An exposed hydrophobic patch bordered by carboxylates poses a double problem: a binder has to cover the nonpolar side chains while accommodating charges that are costly to remove from water. This site on a 2Fe-2S ferredoxin from Alphaproteobacteria offered such a surface to an 87-residue helical minibinder. All structures and binding effects described here were predicted by computation, and none was measured.

Target sequence: MAHKTPSIHFELTDGSLRTVPAKAGVSLMRHALDNGIPGIPADCGGDCACATCHVHVDPGWFSQLPETTQQESDLLDIVDDLCDVSRLSCQIVVTEDMDGLTVKIPEFYV

Starting binder: PHSLDEAFREIRRNERRVERAGRRADARMLRILLEILLMLYMMVIQMELNAEDRSRRMRRRLAEAKERIKKAYKRAKRDLRAVLAAQ

Predicted complex (target, then binder):
């Protein structure tokens, strides 16, 4: 039975939605890995800022996230499918007020 | 320091390697070069985070290093895609 636990939503490349329990203090990437969300490679090991954990954040949520650091922006510049709502999921630390945070998994290659 | 100078030497070396591997359609070398270039990019970003010297000259050198690595990386990626698409 679903409890009123904060949750996070991953929209997969096929348009389906996967909902996982939110854990405050844990990165968004770690949520995806721990819950078997396809399309986020584990190359970074959870604590590095690499371009392989790229997600598109729902526009309504994007404006509510902390500002992208220069370092994250530099890493994002290397991805091919960069867009206005791109973030690195390893750089988003989930907080209690992120209930309903929604991100889309872009197609990853190379 | 010595580390940023070394980074520029590695950038020049790997820019030439990307050009050669692309001309030769060498998919294996292009994959290796993508890994090397990403490592160099992360190293330069870390140097920027740790830099005590905030002079205009240092900022320009770090920006140049980042830009050159990005260009080489994106070129290697485009070349690799072209090679794989031709197979």
């Amino acid at each position: 039975m679903a409890h009123k636990t904060p949750s996070i939503h991953f929209e997969l490349t096929d348009g389906s939605l996967r909902t996982v329990p939110a854990k405050a203090g844990v990165s968004l990437m770690r949520h995806a890995l721990d819950n078997g969300i396809p399309g986020i490679p584990a190359d970074c090991g959870g604590d590095c800022a690499c371009a392989t954990c790229h997600v598109h954040v729902d526009p309504g949520w994007f404006s509510q996230l902390p500002e992208t650091t220069q370092q994250e922006s530099d890493l994002l510049d290397i991805v091919d499918d960069l867009c206005d709502v791109s973030r690195l999921s390893c750089q988003i630390v989930v907080t209690e007020d992120m209930d309903g945070l929604t991100v889309k998994i872009p197609e990853f290659y190379v | 320091p010595h580390s940023l100078d070394e980074a520029f030497r590695e950038i020049r070396r790997n820019e030439r390697r990307v050009e050669r591997a692309g001309r030769r359609a060498d998919a294996r070398m292009l994959r290796i070069l993508l890994e090397i270039l990403l490592m160099l990019y992360m190293m330069v970003i870390q140097m920027e985070l740790n830099a005590e010297d905030r002079s205009r000259r240092m900022r320009r050198r770090l920006a140049e290093a980042k830009e050159r690595i990005k260009k080489a990386y994106k070129r290697a990626k485009r070349d690799l895609r072209a090679v794989l698409a031709a197979q």

The target presented L75 and I78 in a helical stretch alongside Q71, D74 and D77, with A49, C50, D80, Y109 and V110 in loops. The binder met them with helix 2 (interface positions 38 to 49) and helix 3 (66 to 81). Every mutation was made in the binder, and each variant was compared with the current lead, initially the starting design.

The first variant, L49→V/K74→Y, changed a leucine resting on target Q71 and a lysine resting on target I78. As modeled, it appeared to impair binding. No reliable placement of the binder emerged, so contacts could not explain the loss.

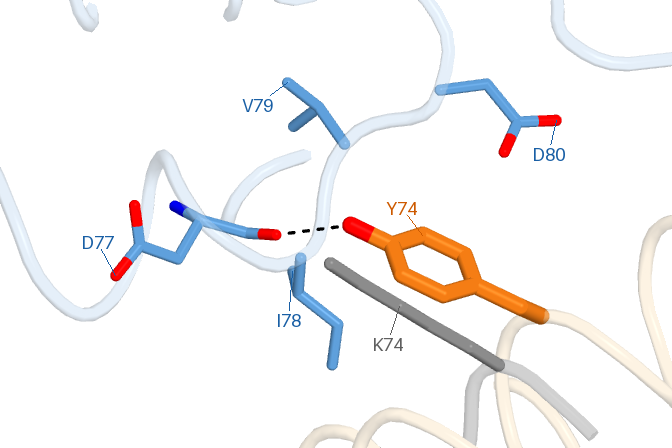
K74→Y near target D77, I78, V79 and D80, with the old side chain gray, the new one orange and target residues blue. Only one of the repeated predictions is pictured each time, with dashes for its possible hydrogen bonds; a bond that most other predictions lack is treated as absent in the text.

In R24→Q/Y41→L, R24 on helix 1 had no lasting target contact, while Y41 lay against target D74, L75 and I78 and hydrogen-bonded to the D74 backbone. The prediction flagged a large possible affinity gain, and this variant became the current lead. L41 only grazed those residues, but binder K70 gained a salt bridge to target D74 and binder R81 reached target V110, while some packing on target C50 and D80 was lost. Removing the ring may have let the helices settle better, although neither mutation was tested alone.

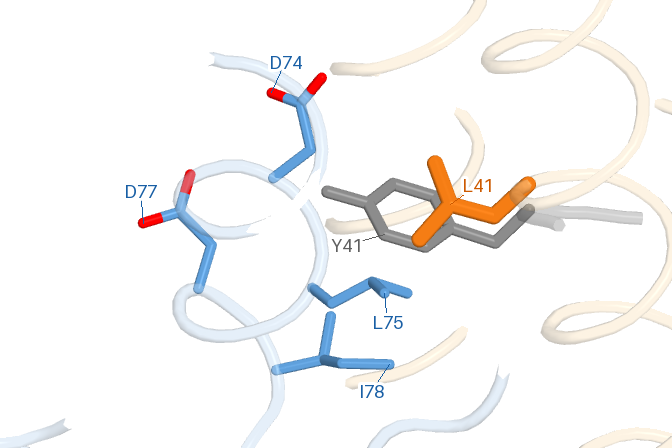
Y41→L beside target D74, L75, D77 and I78.

I45→F/K77→W replaced an isoleucine lying on target Q71, D74 and L75, and a lysine that paired with target D80, hydrogen-bonded to the I78 backbone and touched V110. Its predicted effect was to weaken binding greatly. F45 kept the same partners, whereas W77 traded the lysine's for target Y109, making the lost polar interactions a plausible cause.

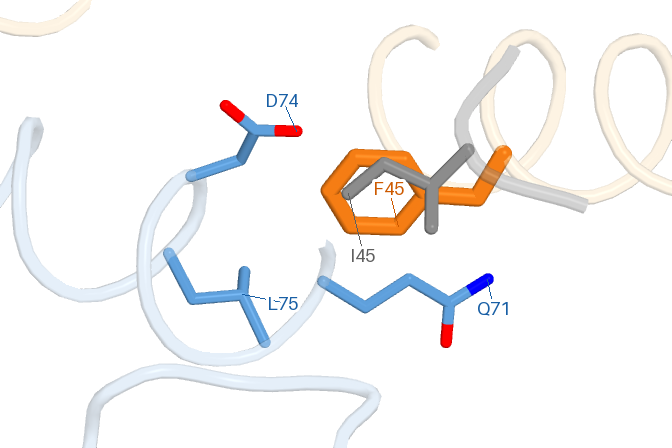
I45→F beside target Q71, D74 and L75.

E48→Y/K70→N altered a glutamate near the like-charged target D74 and a lysine that bridged target D74 and D77 while touching I78. It was judged likely to be very detrimental to binding. The complex could not be modeled with confidence, but losing the positive charge may have outweighed any relief of repulsion.

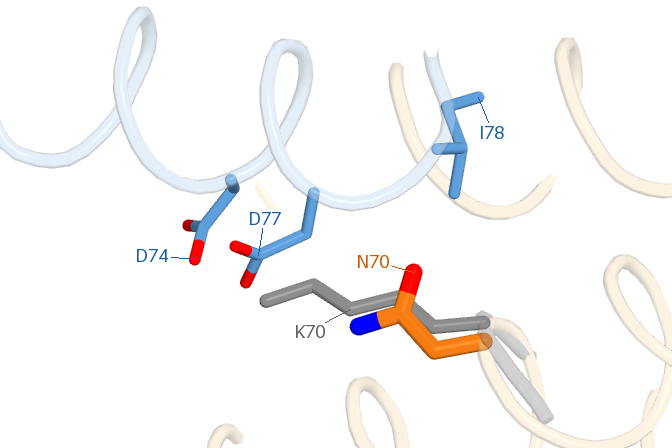
K70→N, overlaid on the lead's pose, with target D74, D77 and I78.

L41→F/K77→L changed the leucine grazing target D74, L75 and I78 and the lysine paired with target D80. In the model, it appeared to impair binding severely. No dependable pose resulted; renewed bulk at 41 and lost charge at 77 were both plausible causes.

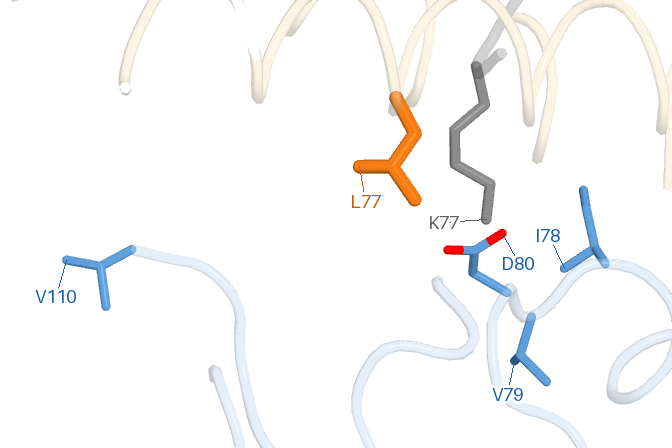
K77→L near target I78, V79, D80 and V110.

L41→W/Y73→I changed that same leucine and a tyrosine lying against target I78. It was flagged for a large predicted affinity loss. The binder's placement was uncertain, though the result fitted the idea that position 41 had little room for a ring.

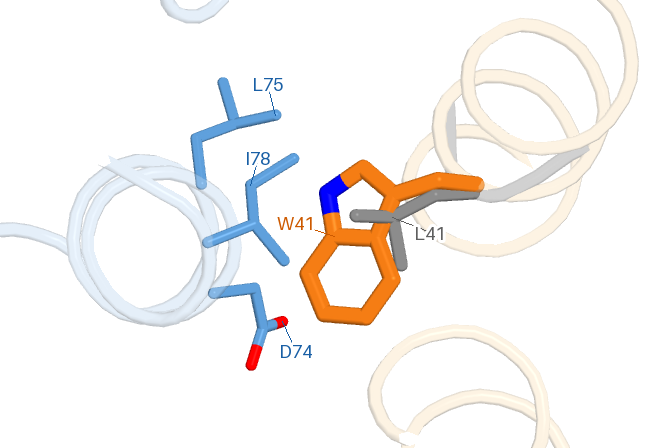
L41→W, overlaid on the lead's pose, with target D74, L75 and I78.

Y73→H/L84→F replaced the tyrosine on target I78 and a leucine at the fringe of target V110. What it did to computed binding was weaken it. H73 still met target I78 and F84 settled on V110, but binder K74 lost a hydrogen bond to the target D77 backbone and binder R81 left V110. The smaller, more polar histidine may have covered the patch less well.

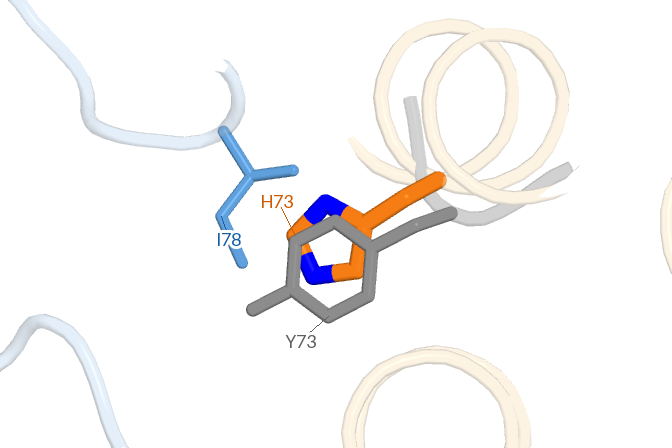
Y73→H beside target I78.

K70→R/Y73→M changed the lysine bridging target D74 and D77 and the tyrosine on target I78. Relative to the current lead, it was expected to be strongly detrimental to binding. Without a trustworthy pose the cause stayed open, but preserving the positive charge was not enough in this pairing.

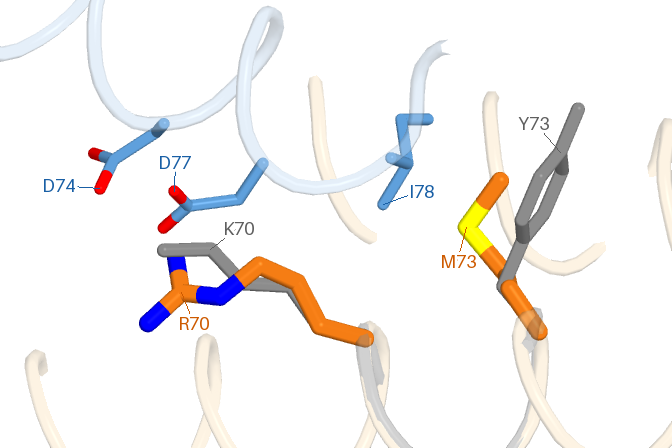
K70→R/Y73→M, overlaid on the lead's pose, with target D74, D77 and I78.

In L38→M/L80→I, the first leucine brushed target L75 and I78, and the second rested on target V110. Modeled binding appeared essentially unaffected, and the pair was not kept. M38 lay against target C50, L75 and I78, and I80 retained V110, while binder R81 lost it. Both positions seemed to tolerate similarly sized hydrophobic residues.

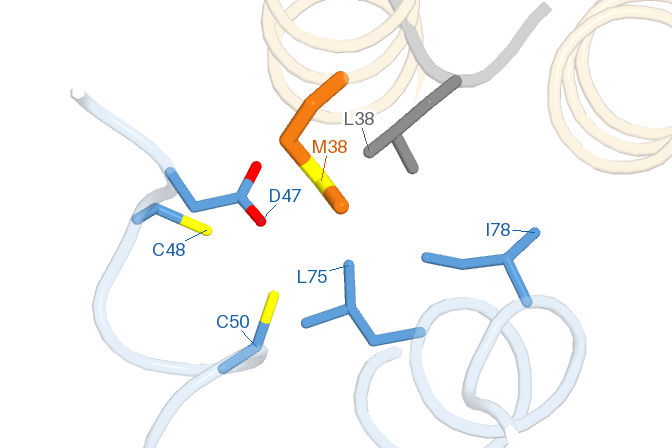
L38→M near target C50, L75 and I78.

K66→A/L84→Q replaced a lysine salt-bridged to target D74 and the leucine skimming target V110. The prediction flagged a large possible loss of affinity. Neither new residue held a target contact. Because L84 had been marginal, the missing salt bridge was the likelier explanation.

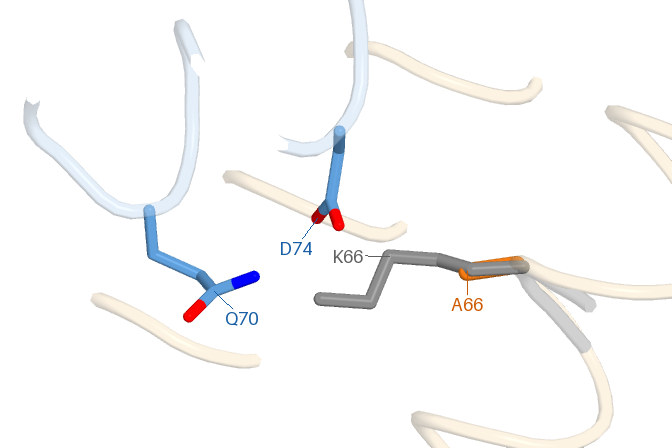
K66→A near target Q70 and D74.

K66→Y/K77→I exchanged the lysines paired with target D74 and D80, respectively. Its computed effect was much weaker binding. No convincing arrangement was found, plausibly because neutral side chains could not compensate those carboxylates.

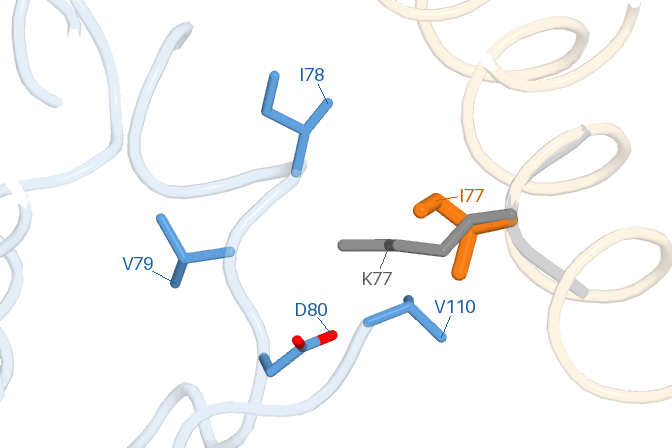
K77→I, overlaid on the lead's pose, with target I78, V79, D80 and V110.

I45→K/E48→F changed the isoleucine on target Q71, D74 and L75 and the glutamate near target D74. It was predicted to be highly detrimental to binding. The pose was unresolved, but a lysine at 45 might have buried its charge beside the nonpolar target L75.

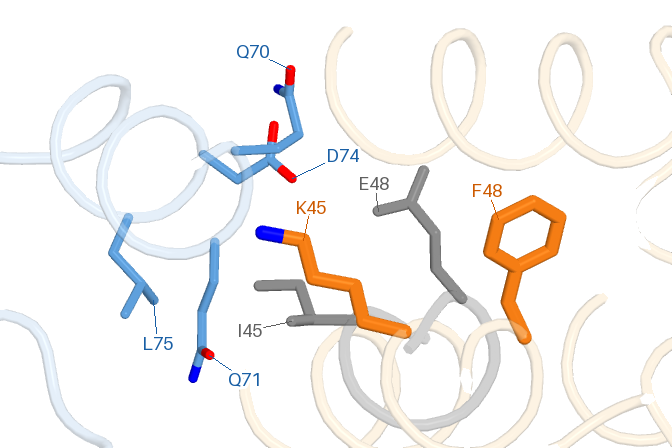
I45→K/E48→F, overlaid on the lead's pose, with target Q70, Q71, D74 and L75.

In L49→Q/E64→R, L49 only brushed target Q71 in the current lead, and E64 on helix 3 had no persistent target contact. As modeled, the pair appeared to enhance binding, and it was carried forward as the current lead. Q49 hydrogen-bonded to target Q71, while R64 stayed out of contact. Binder L38 also gained target C50, and binder I45 lost target L75. Pairing one amide with another probably helped, although the charge reversal at 64 could have attracted the acidic target from a distance.

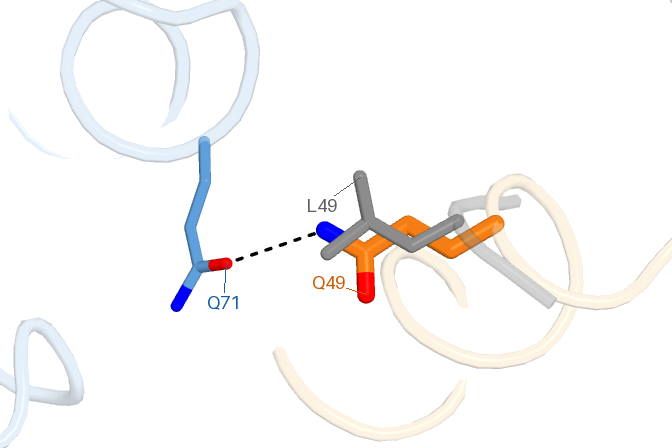
L49→Q beside target Q71.

R12→E/R59→Q replaced arginines on helices 1 and 3, neither in regular contact with the target. It was flagged as making little predicted difference to affinity and was set aside. The new residues also stayed clear, suggesting that charge at these positions mattered little.

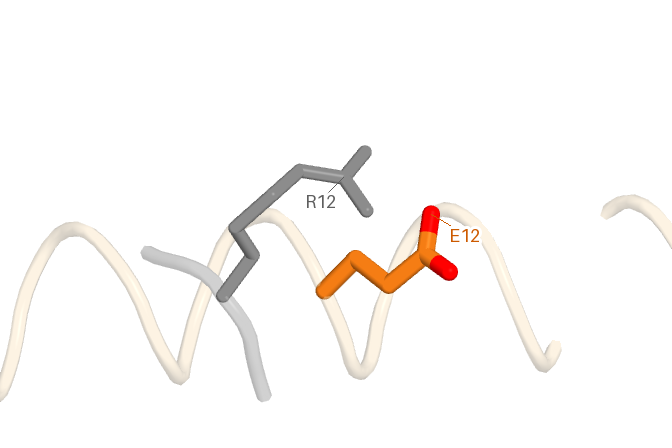
R12→E, with no target residue near enough to be drawn.

L38→Y/L80→V changed the leucines resting on target C50 and V110, respectively. What it did to predicted binding was weaken it sharply. Y38 hydrogen-bonded to the backbone of target A49 and C50 and also reached L75 and I78. However, V80 scarcely met target V110, and binder K74 slipped off target I78. The ring's extra contacts may have come at the expense of helix 3, or valine may simply have been too short.

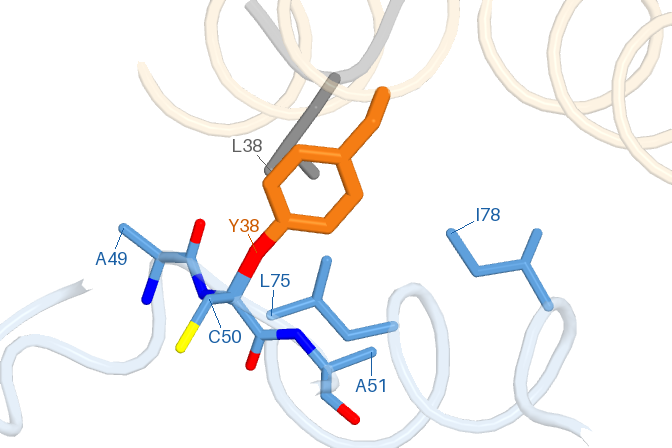
L38→Y near target A49, C50, L75 and I78.

E48→Q/K70→R altered the glutamate near target D74 and the lysine spanning target D74, D77 and I78. Against the current lead, it was expected to be very detrimental to binding. Q48 only grazed target D74, and R70 lay on target D77 without forming salt bridges. Arginine's broad, flat head probably fitted between these carboxylates less well than lysine's compact ammonium group.

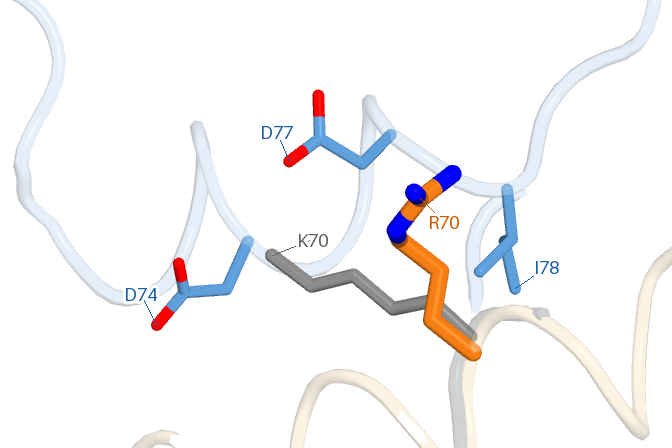
K70→R near target D74, D77 and I78.

Q49→T/Y73→D replaced the glutamine hydrogen-bonded to target Q71 and the tyrosine on target I78. The modeled variant appeared to impair binding greatly. T49 lost the hydrogen bond, D73 remained against target I78, and helix 2 packing shifted around target C50 and L75. Threonine's short reach and a carboxylate on a hydrophobic surface could each have been costly.

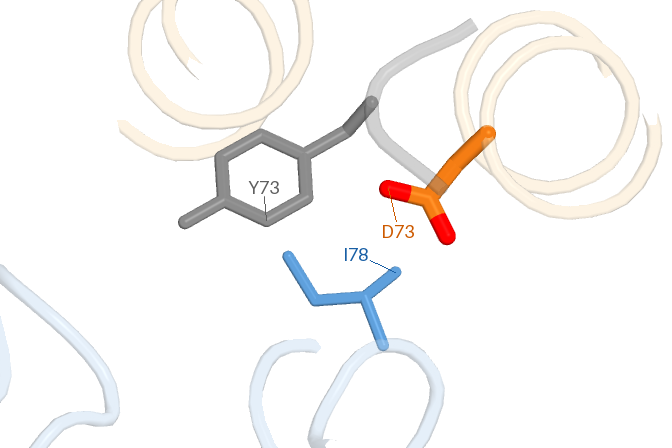
Y73→D beside target I78.

V83→I/L84→I changed a valine with no stable target contact and the leucine skirting target V110. The prediction flagged it as roughly neutral for affinity, and it was not retained. I83 stayed out of contact and I84 remained marginal, as might be expected of conservative changes at the rim.

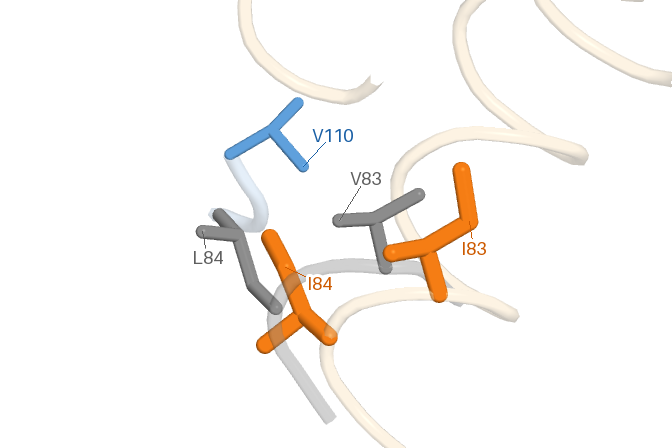
V83→I/L84→I near target V110.

K74→Y/K77→F replaced the lysine on target I78 and the lysine engaging target D80, V110 and the I78 backbone. Its predicted effect was to weaken binding substantially. No reliable pose emerged, but phenylalanine could supply neither the salt bridge nor the hydrogen bond of binder K77.

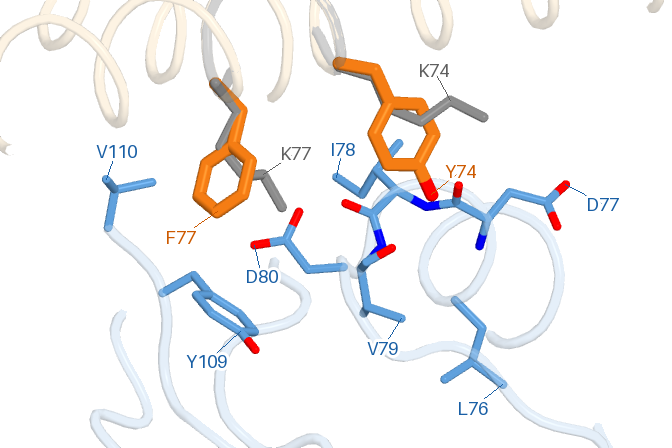
K74→Y/K77→F, overlaid on the lead's pose, with target D77, I78, D80, Y109 and V110.

The best design overall carried R24→Q/Y41→L/L49→Q/E64→R. It was predicted to bind far better than the starting design, with a confidently modeled interface.

Final binder: PHSLDEAFREIRRNERRVERAGRQADARMLRILLEILLMLLMMVIQMEQNAEDRSRRMRRRLARAKERIKKAYKRAKRDLRAVLAAQ

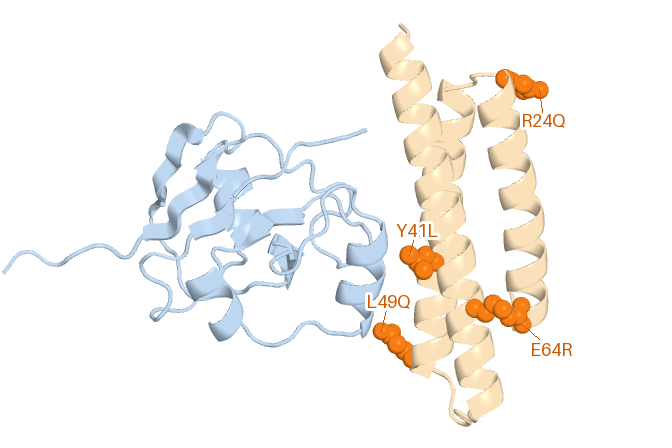
The whole final complex, with the target pale blue, the binder pale orange and the side chains that differ from the start as orange spheres.

Taken together, the predictions favored lysines at binder positions 66, 70 and 77, facing target D74, D77 and D80, with binder R81 also pairing with D80. Every variant that replaced one of these lysines fared far worse, even with arginine at 70, although mutations always came in pairs and individual roles remained inferences. Beside those charges, the predictions favored binder Y73 and K74 over target I78, and leucine or isoleucine at binder position 80 against target V110.

On helix 2, they favored moderately sized hydrophobic residues (leucine or methionine at 38, L41, the unvaried M42, and I45) and a glutamine at 49 able to reach target Q71. Binder E48 looked like a liability, yet no variant replacing it improved predicted binding. The changes to avoid, on this evidence, were aromatic rings at 38, 41 or 45, charge at 45 or 73, short branched residues at 49, and any loss of the lysines facing the target's carboxylates.